The target is methylated-DNA--protein-cysteine methyltransferase, a DNA repair protein from Oceanobacillus. Its site comprises a helix, the preceding loop and nearby residues, and the binder is an antibody Fv.

Target sequence: MDRNVDVIYFSSLKSNGECMILAATEKGLCWAGGFNETEEDMKTWLLKQNPDQSFERNEEKLQFYKRAFENYFSGEKKMLDVPLDLKGTAFQLAVWEALQHIPYGETRTYSEIAEAIGNPKSIRAVGTAIGRNPVLIAVPCHRVIQKNGTLGGFRAGLTLKKSLLQLEGA

Starting design: VH: EVQLQQSGPELVKPGASVKISCKASGYSFKKYSMNWVKQSPEKSLEWIGEMFPILNVTTYNQNFKAKATLTVDQSSSTAYMQLKSLTSEDSAVYYCARDYEDDEGGSFSTFDVWGTGTTVTVSS VL: DIQMTQSPASLSASVGATVTITCRTSENPYKQMAWYQQRQGKSPQLLVYAASNLADGVPSRFSGSGSGTQYSLKINSLQSEDVARYYCQHARLFGATFGGGTQLEIK

Here is the predicted structure of the unmutated complex.
Amino acid sequence: MDRNVDVIYFSSLKSNGECMILAATEKGLCWAGGFNETEEDMKTWLLKQNPDQSFERNEEKLQFYKRAFENYFSGEKKMLDVPLDLKGTAFQLAVWEALQHIPYGETRTYSEIAEAIGNPKSIRAVGTAIGRNPVLIAVPCHRVIQKNGTLGGFRAGLTLKKSLLQLEGA
Amino acid sequence: EVQLQQSGPELVKPGASVKISCKASGYSFKKYSMNWVKQSPEKSLEWIGEMFPILNVTTYNQNFKAKATLTVDQSSSTAYMQLKSLTSEDSAVYYCARDYEDDEGGSFSTFDVWGTGTTVTVSS
Amino acid sequence: DIQMTQSPASLSASVGATVTITCRTSENPYKQMAWYQQRQGKSPQLLVYAASNLADGVPSRFSGSGSGTQYSLKINSLQSEDVARYYCQHARLFGATFGGGTQLEIK
Repeated sequence: MDRNVDVIYFSSLKSNGECMILAATEKGLCWAGGFNETEEDMKTWLLKQNPDQSFERNEEKLQFYKRAFENYFSGEKKMLDVPLDLKGTAFQLAVWEALQHIPYGETRTYSEIAEAIGNPKSIRAVGTAIGRNPVLIAVPCHRVIQKNGTLGGFRAGLTLKKSLLQLEGA
Repeated sequence: EVQLQQSGPELVKPGASVKISCKASGYSFKKYSMNWVKQSPEKSLEWIGEMFPILNVTTYNQNFKAKATLTVDQSSSTAYMQLKSLTSEDSAVYYCARDYEDDEGGSFSTFDVWGTGTTVTVSS
Repeated sequence: DIQMTQSPASLSASVGATVTITCRTSENPYKQMAWYQQRQGKSPQLLVYAASNLADGVPSRFSGSGSGTQYSLKINSLQSEDVARYYCQHARLFGATFGGGTQLEIK
């Protein structure tokens, strides 16, 4: 019988007294949660995508990603440049790719993201795709704000969104 | 019951420093940012700065960058503001204030809970 | 820099009256305007956030309104306990600018 090669490895990162869950396949990071999201939240999310998904806690497989996030939170590195393994519709993948092009310390509006993917009428659908970002921070949805300057949504809470923007000098 | 209890009044000499405390209770300290506001004897209000305990980052009103330093002790849920190089113009009531977090992301820098206030008097 | 014009600076009215305090701001806050009440010797208390939402426990005789660069706080059926100083606040993502305040008295 074939072995399951679709294992998702995960570990918890402790930062400033908070805990965040990181998960990766052999191809790259596939989940990064907010500080109030648990291992169960991560599994619930990913099982909705693939009900047959298996998981393994693995510190060694996650060590590279955890160090990258630690360096980001300390302000030591201005880039969180790690391999990603994103799964979604073609529209979602286009939006998430556009987010990755927003420089550290800069923001864009939802309409600017819609324009960047070549679909300027799709602002509401862009907002929905941004809200379904599975990999917080590394796919920098926190860098998208509304045209009027309000934050919009953020899956991990608006205080964290504001503090990430402050960390980046935006 | 959400409360912000501030340290008591301070009488200090010009040139000295003072450190004001603000002890939070009744809520998750890290979930909210903490703000500081100066109320002058003329009753004007000035925003001093904001501390985000969740990432230990701050932002300051430019007018207060050389005057104030904001810190937190997360284990005791206490915010601090240090004021340095005090002059008579620093005599005021200082408030800590919790920033309201709207579940739908529609509000900013709106202070739903205020501390008890700390009067600082700088003597000549 | 945000410029805030709060008017009137002082106001005297009878119990039962309706009063209105206004704030005009140099930049559109997109309804990110708050109102605070400060009774003598007390800390400020939030009355209204996001221009028109009443904070918990605030009597329904208070209301906020406005759009663009002009916002108002209205007090219907003025009560003696409403004697206080009132402030509007232009809220930003980072920071706040307060109006000069309005002292309300009962005549």

All structures and binding outcomes here are computed predictions, not measurements. Numbering is sequential along each chain. Binder residues are marked heavy or light, and unmarked residues are the target's. Each design modifies the baseline, the best design so far.

## Design 1

Problem: Heavy Phe108 rests against Gly149 and Thr150. Does heavy Phe108Thr strengthen or weaken the complex?

Solution: It strengthens the predicted complex greatly and becomes the baseline. Threonine touches only Thr150, and a small polar side chain may suit this target loop better than a bulky ring.

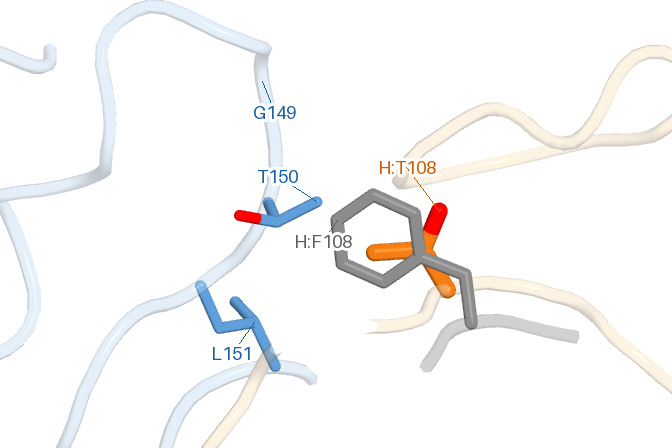
Heavy Phe108Thr near Gly149, Thr150 and Leu151, with the old side chain gray, the new orange and target residues blue. Throughout, dashed lines are the polar contacts of just the one model drawn; the text follows the consensus of the predictions, so the two can differ.

## Design 2

Problem: The backbone of heavy Lys31 hydrogen-bonds to Thr159. Would heavy Lys31Ser make a stronger or weaker candidate?

Solution: Neither; predicted binding seems equivalent, and the baseline stays. Serine keeps the bond, which plausibly needs no particular side chain.

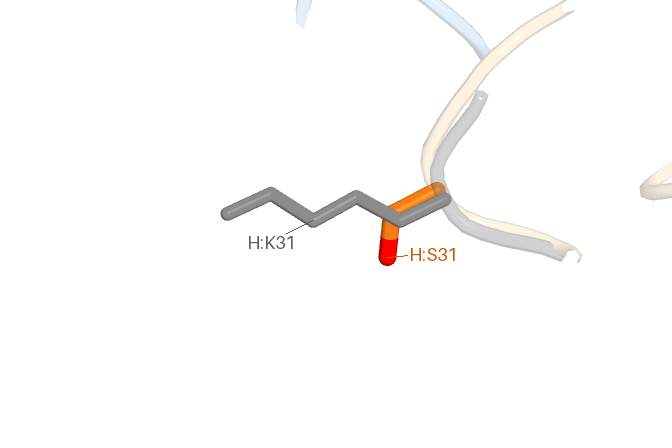
Heavy Lys31Ser, with no target residue close enough to draw.

## Design 3

Problem: In CDR-L1, light Tyr30 touches Asn148 and light Gln32 touches Thr150. Identify the impact of light Tyr30Lys with light Gln32Asn on binding strength.

Solution: Predicted strength increases, and both changes join the baseline. Lysine still touches Asn148, while asparagine hydrogen-bonds to that residue's backbone. This bond may help, though neither change is tested alone.

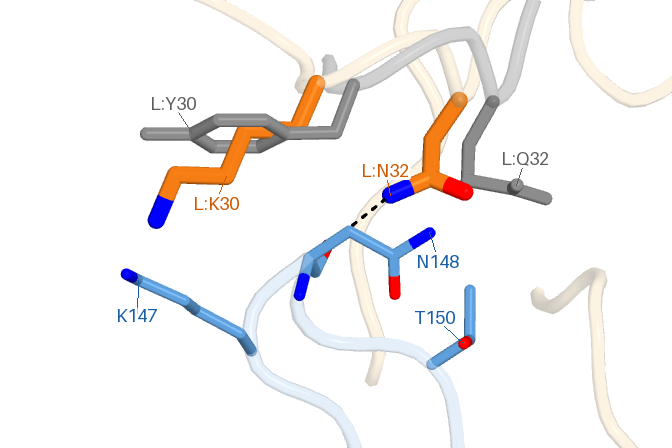
Light Tyr30Lys and Gln32Asn near Lys147, Asn148 and Thr150.

## Design 4

Problem: Heavy Glu50 forms a salt bridge with Lys162. Does heavy Glu50Arg retain less affinity than the baseline?

Solution: Yes, far less is predicted, so it is dropped. Arginine bonds to Gln166, but Lys162 loses the bridge and its hydrogen bonds to heavy Ser109 and light Leu93. A positive charge probably suits this lysine's surroundings poorly.

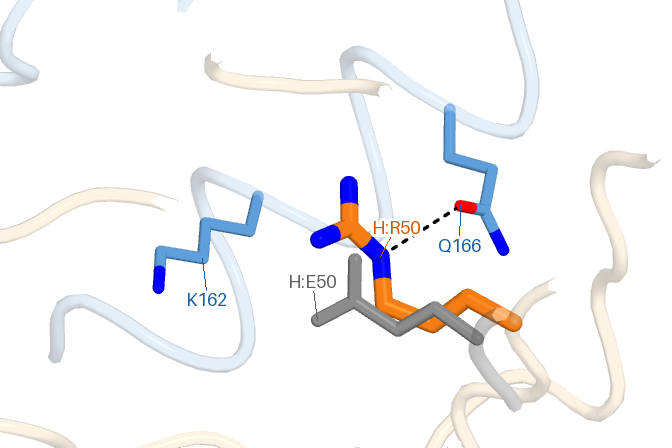
Heavy Glu50Arg near Lys162 and Gln166.

## Design 5

Problem: Heavy Lys31 bonds to Thr159, and heavy Phe52 lies against Lys162, Ser163 and Gln166. Predict how heavy Lys31Ser with heavy Phe52Leu shifts affinity.

Solution: In neither direction; computed affinity is about unchanged, and the baseline stays. Serine preserves the backbone bond, and leucine covers Lys162 and Ser163, apparently replacing the ring adequately.

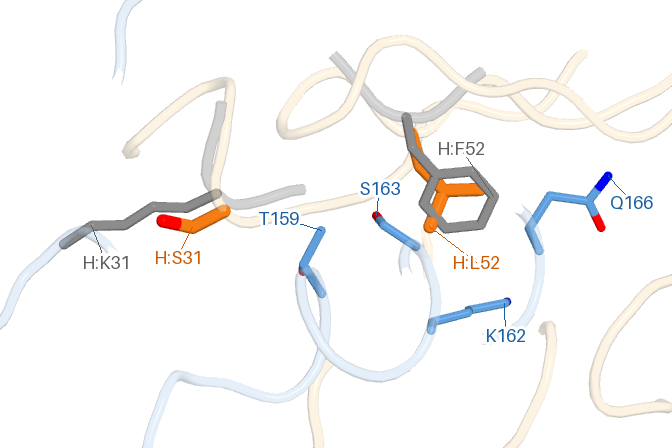
Heavy Lys31Ser and Phe52Leu with Thr159, Lys162, Ser163 and Gln166.

## Design 6

Problem: In CDR-H3, the backbone of heavy Gly105 bonds to Thr150, Leu151 and Gly152. Does heavy Gly105Ser strengthen or weaken the complex?

Solution: It is predicted to do neither and is not kept. Serine only grazes Thr150, but heavy Gly106 takes up a backbone bond with Leu151, perhaps compensating.

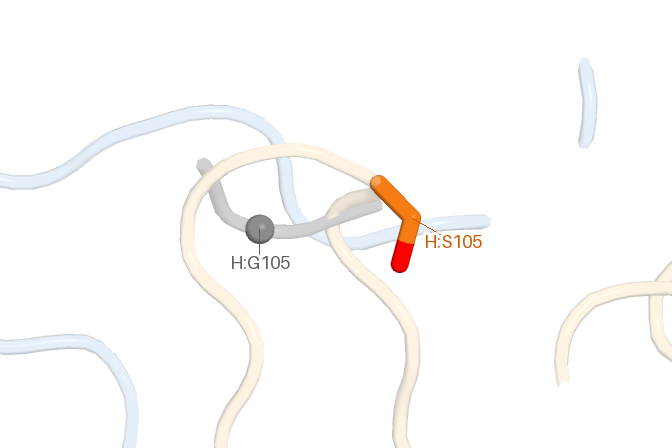
Heavy Gly105Ser, with the old binder laid onto the new pose and no target residue near enough to draw.

## Design 7

Problem: Heavy Gly105 bonds to the target loop, and heavy Thr108 now hydrogen-bonds to Lys162. Would heavy Gly105Pro with heavy Thr108Gly make a stronger or weaker candidate?

Solution: Weaker, the prediction suggests, so the baseline stands. Proline merely brushes Asn148 and Thr150, and glycine makes no lasting contact. Proline's rigid backbone or the missing threonine hydroxyl could be responsible.

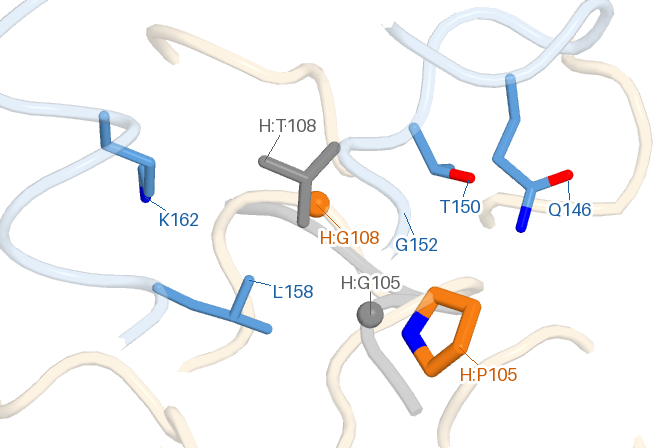
Heavy Gly105Pro and Thr108Gly near Thr150, Gly152 and Lys162.

## Design 8

Problem: Heavy Thr58 bonds through its backbone to Gln166. Light Leu93 touches Leu151 and Lys162, with a backbone bond to the latter. Identify the impact of heavy Thr58Trp with light Leu93Ser.

Solution: Predicted binding strength decreases sharply, and both are discarded. Tryptophan keeps its backbone bond. Serine bonds to the Gly149 and Leu151 backbones but leaves Lys162, and heavy Lys30 loses its salt bridge to Glu18. The new bonds may not repay lost packing, though tryptophan's bulk could also matter.

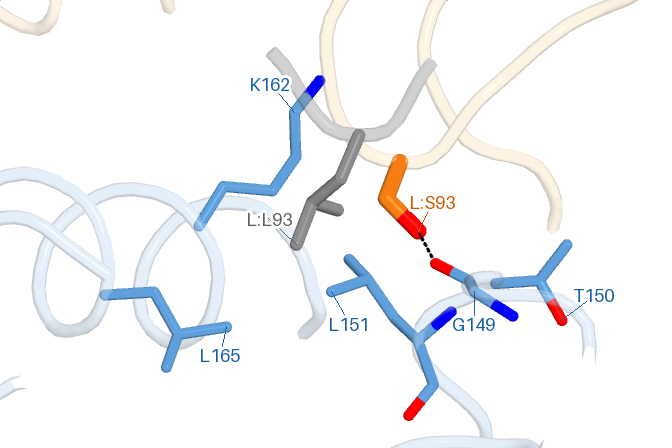
Light Leu93Ser near Gly149, Leu151 and Lys162.

## Design 9

Problem: Heavy Glu50 pairs with Lys162, while heavy Val57 touches Ser163, Gln166 and Leu167. Does heavy Glu50Leu with heavy Val57Ile retain less affinity than the baseline?

Solution: Yes, it is predicted to retain less and is dropped. Leucine scarcely reaches Gln166, and isoleucine gains a backbone bond there but leaves Ser163. As in Design 4, the missing salt bridge is a plausible cause, although it is not isolated here.

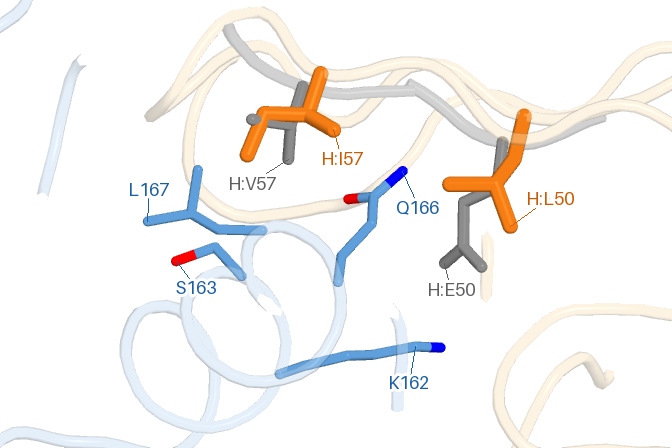
Heavy Glu50Leu and Val57Ile near Lys162, Ser163, Gln166 and Leu167.

## Design 10

Problem: Heavy Phe52 covers Lys162, Ser163 and Gln166 on the helix. Predict how heavy Phe52Leu alone shifts affinity.

Solution: Neither way; expected affinity is about unchanged, and the baseline stays. Leucine reaches the same residues, suggesting that this packing needs no aromatic ring.

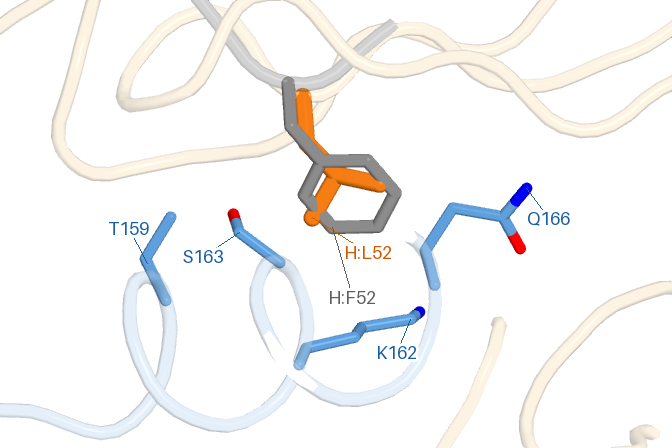
Heavy Phe52Leu near Thr159, Lys162, Ser163 and Gln166.

## Design 11

Problem: Heavy Leu55 nestles among Phe35, Phe73, Leu160, Ser163 and Leu164, while heavy Gly105 bonds to the target loop. Does heavy Leu55Lys with heavy Gly105Ser strengthen or weaken the complex?

Solution: It greatly weakens the predicted complex and is discarded. The binder cannot be placed reliably, so its contacts are unknown. Since heavy Gly105Ser alone is neutral, the likely cause is lysine's charge in a hydrophobic pocket.

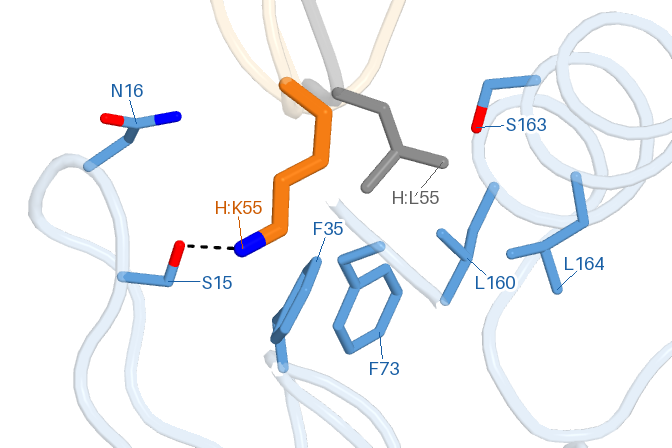
Heavy Leu55Lys with Phe35, Phe73, Leu160 and Leu164.

## Design 12

Problem: Heavy Lys30 forms a salt bridge with Glu18, as heavy Asp99 does with Lys162. Would heavy Lys30Thr with heavy Asp99Leu make a stronger or weaker candidate?

Solution: Neither; it is modelled as equivalent and is not kept. Threonine hydrogen-bonds to Glu18, while leucine only skims Thr159 and Lys162. Both bridges seem dispensable, perhaps because the new bond and heavy Glu50 still serve those charges.

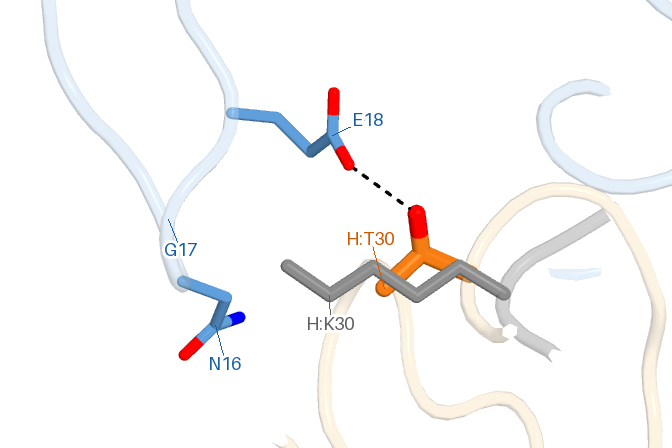
Heavy Lys30Thr near Asn16, Gly17 and Glu18.

## Design 13

Problem: Heavy Ile54 touches Phe35 and Leu160 and bonds through its backbone to Asn16. Heavy Glu101 touches Leu158. Identify the impact of heavy Ile54Gly with heavy Glu101Tyr.

Solution: Computed binding strength decreases, so the baseline stands. Glycine makes only glancing contacts, while tyrosine spreads over Leu151, Leu158, Thr159 and Lys162. Losing isoleucine's hydrophobic packing may outweigh that coverage, but either change could contribute.

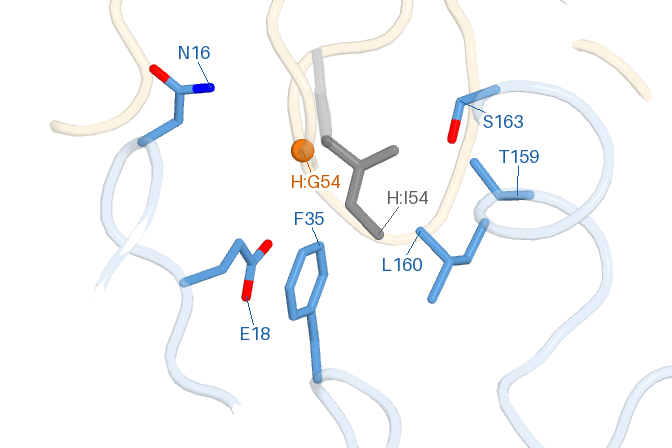
Heavy Ile54Gly near Asn16, Phe35 and Leu160.

## Design 14

Problem: Heavy Ile54 meets Phe35 and Leu160, and light Phe94 lies along Lys162, Leu165 and Gln166. Does heavy Ile54Val with light Phe94Ile retain less affinity than the baseline?

Solution: Yes, less is predicted, and neither is kept. Valine loses Leu160, and the new isoleucine reaches only Gln166. Both smaller side chains cover less of the helix, which may explain the decline.

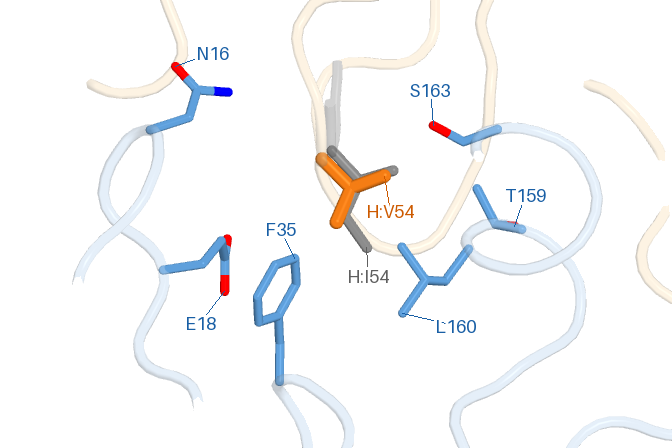
Heavy Ile54Val near Asn16, Phe35 and Leu160.

## Design 15

Problem: Light Pro29 only grazes Asn148. Predict how light Pro29Lys shifts affinity.

Solution: Downward; modelled affinity drops, and proline stays. Lysine finds no stable partner, and light Leu93 loses its packing against Lys162. Direct contacts explain little here; proline may help shape CDR-L1.

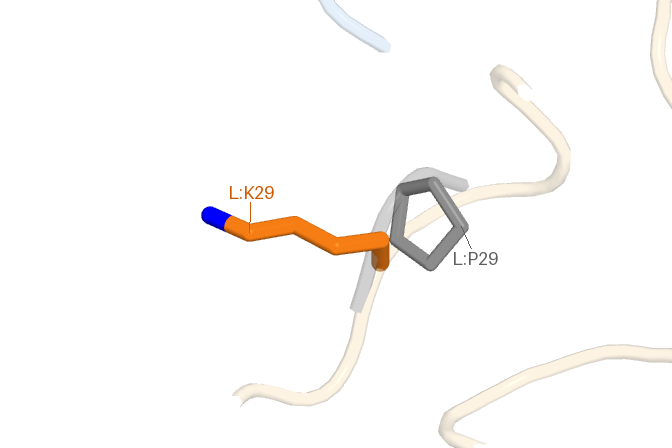
Light Pro29Lys, with no target residue close enough to draw.

## Design 16

Problem: The backbone of heavy Pro53 bonds to Asn16, and heavy Leu55 occupies the hydrophobic pocket. Does heavy Pro53Lys with heavy Leu55Asn strengthen or weaken the complex?

Solution: It weakens the modelled complex severely and is dropped. Lysine hardly touches Asn16. Asparagine bonds to Asn16 and Ser163 but abandons the pocket's nonpolar residues. This fits Design 11, although losing proline may also unsettle CDR-H2.

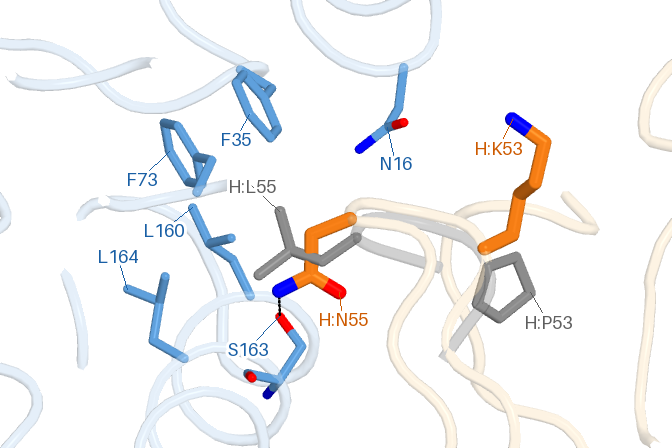
Heavy Pro53Lys and Leu55Asn near Asn16, Phe35, Phe73 and Ser163.

## Design 17

Problem: Heavy Phe52 touches Lys162, Ser163 and Gln166, and heavy Gly105 bonds to Thr150, Leu151 and Gly152. Would heavy Phe52Tyr with heavy Gly105Lys make a stronger or weaker candidate?

Solution: Far weaker, by prediction, so neither is kept. Tyrosine preserves the ring's contacts, but lysine has no steady hold on the target, and heavy Ser109 loses its bond to Lys162. A long charged side chain may displace CDR-H3, though tyrosine's hydroxyl could share the blame.

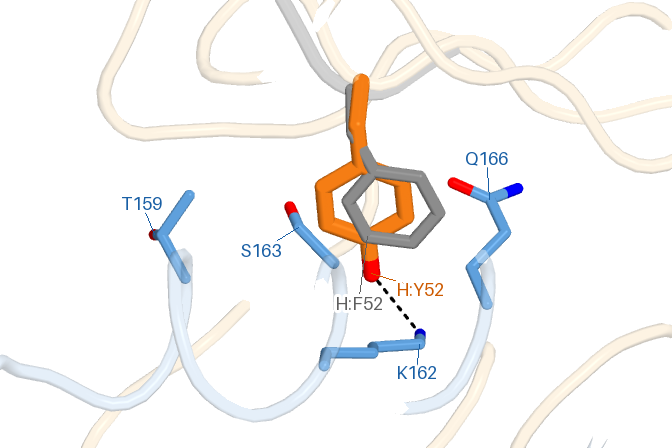
Heavy Phe52Tyr near Thr159, Lys162, Ser163 and Gln166.

## What the target wants

Design 3 is the best overall, with predicted binding far better than the start. It carries heavy Phe108Thr, light Tyr30Lys and light Gln32Asn.

Final design: VH: EVQLQQSGPELVKPGASVKISCKASGYSFKKYSMNWVKQSPEKSLEWIGEMFPILNVTTYNQNFKAKATLTVDQSSSTAYMQLKSLTSEDSAVYYCARDYEDDEGGSTSTFDVWGTGTTVTVSS VL: DIQMTQSPASLSASVGATVTITCRTSENPKKNMAWYQQRQGKSPQLLVYAASNLADGVPSRFSGSGSGTQYSLKINSLQSEDVARYYCQHARLFGATFGGGTQLEIK

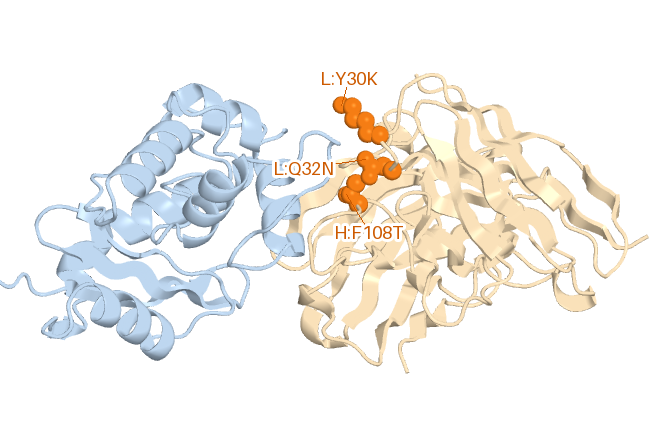
The final complex, with the target pale blue, the binder pale orange and side chains that differ from the start as orange spheres.

The predictions favor hydrophobic coverage of the helix and its neighboring pocket: leucine at heavy 55, isoleucine at heavy 54, phenylalanine or leucine at heavy 52, and light Leu93 and Phe94. They also favor an acidic partner for Lys162 at heavy 50, whereas heavy 30, 31 and 99 tolerate the replacements tried. Along the target loop, they prefer small, polar threonine at heavy 108, glycine or serine at heavy 105, and light Lys30 together with light Asn32.

They disfavor a positive charge at heavy 50, charged or polar residues at heavy 55, shrinking heavy 54 or light 93 and 94, and lysine in place of light Pro29. Many of these preferences rest on paired changes, so the clearest single-position lessons are threonine at heavy 108, no arginine at heavy 50 and proline at light 29.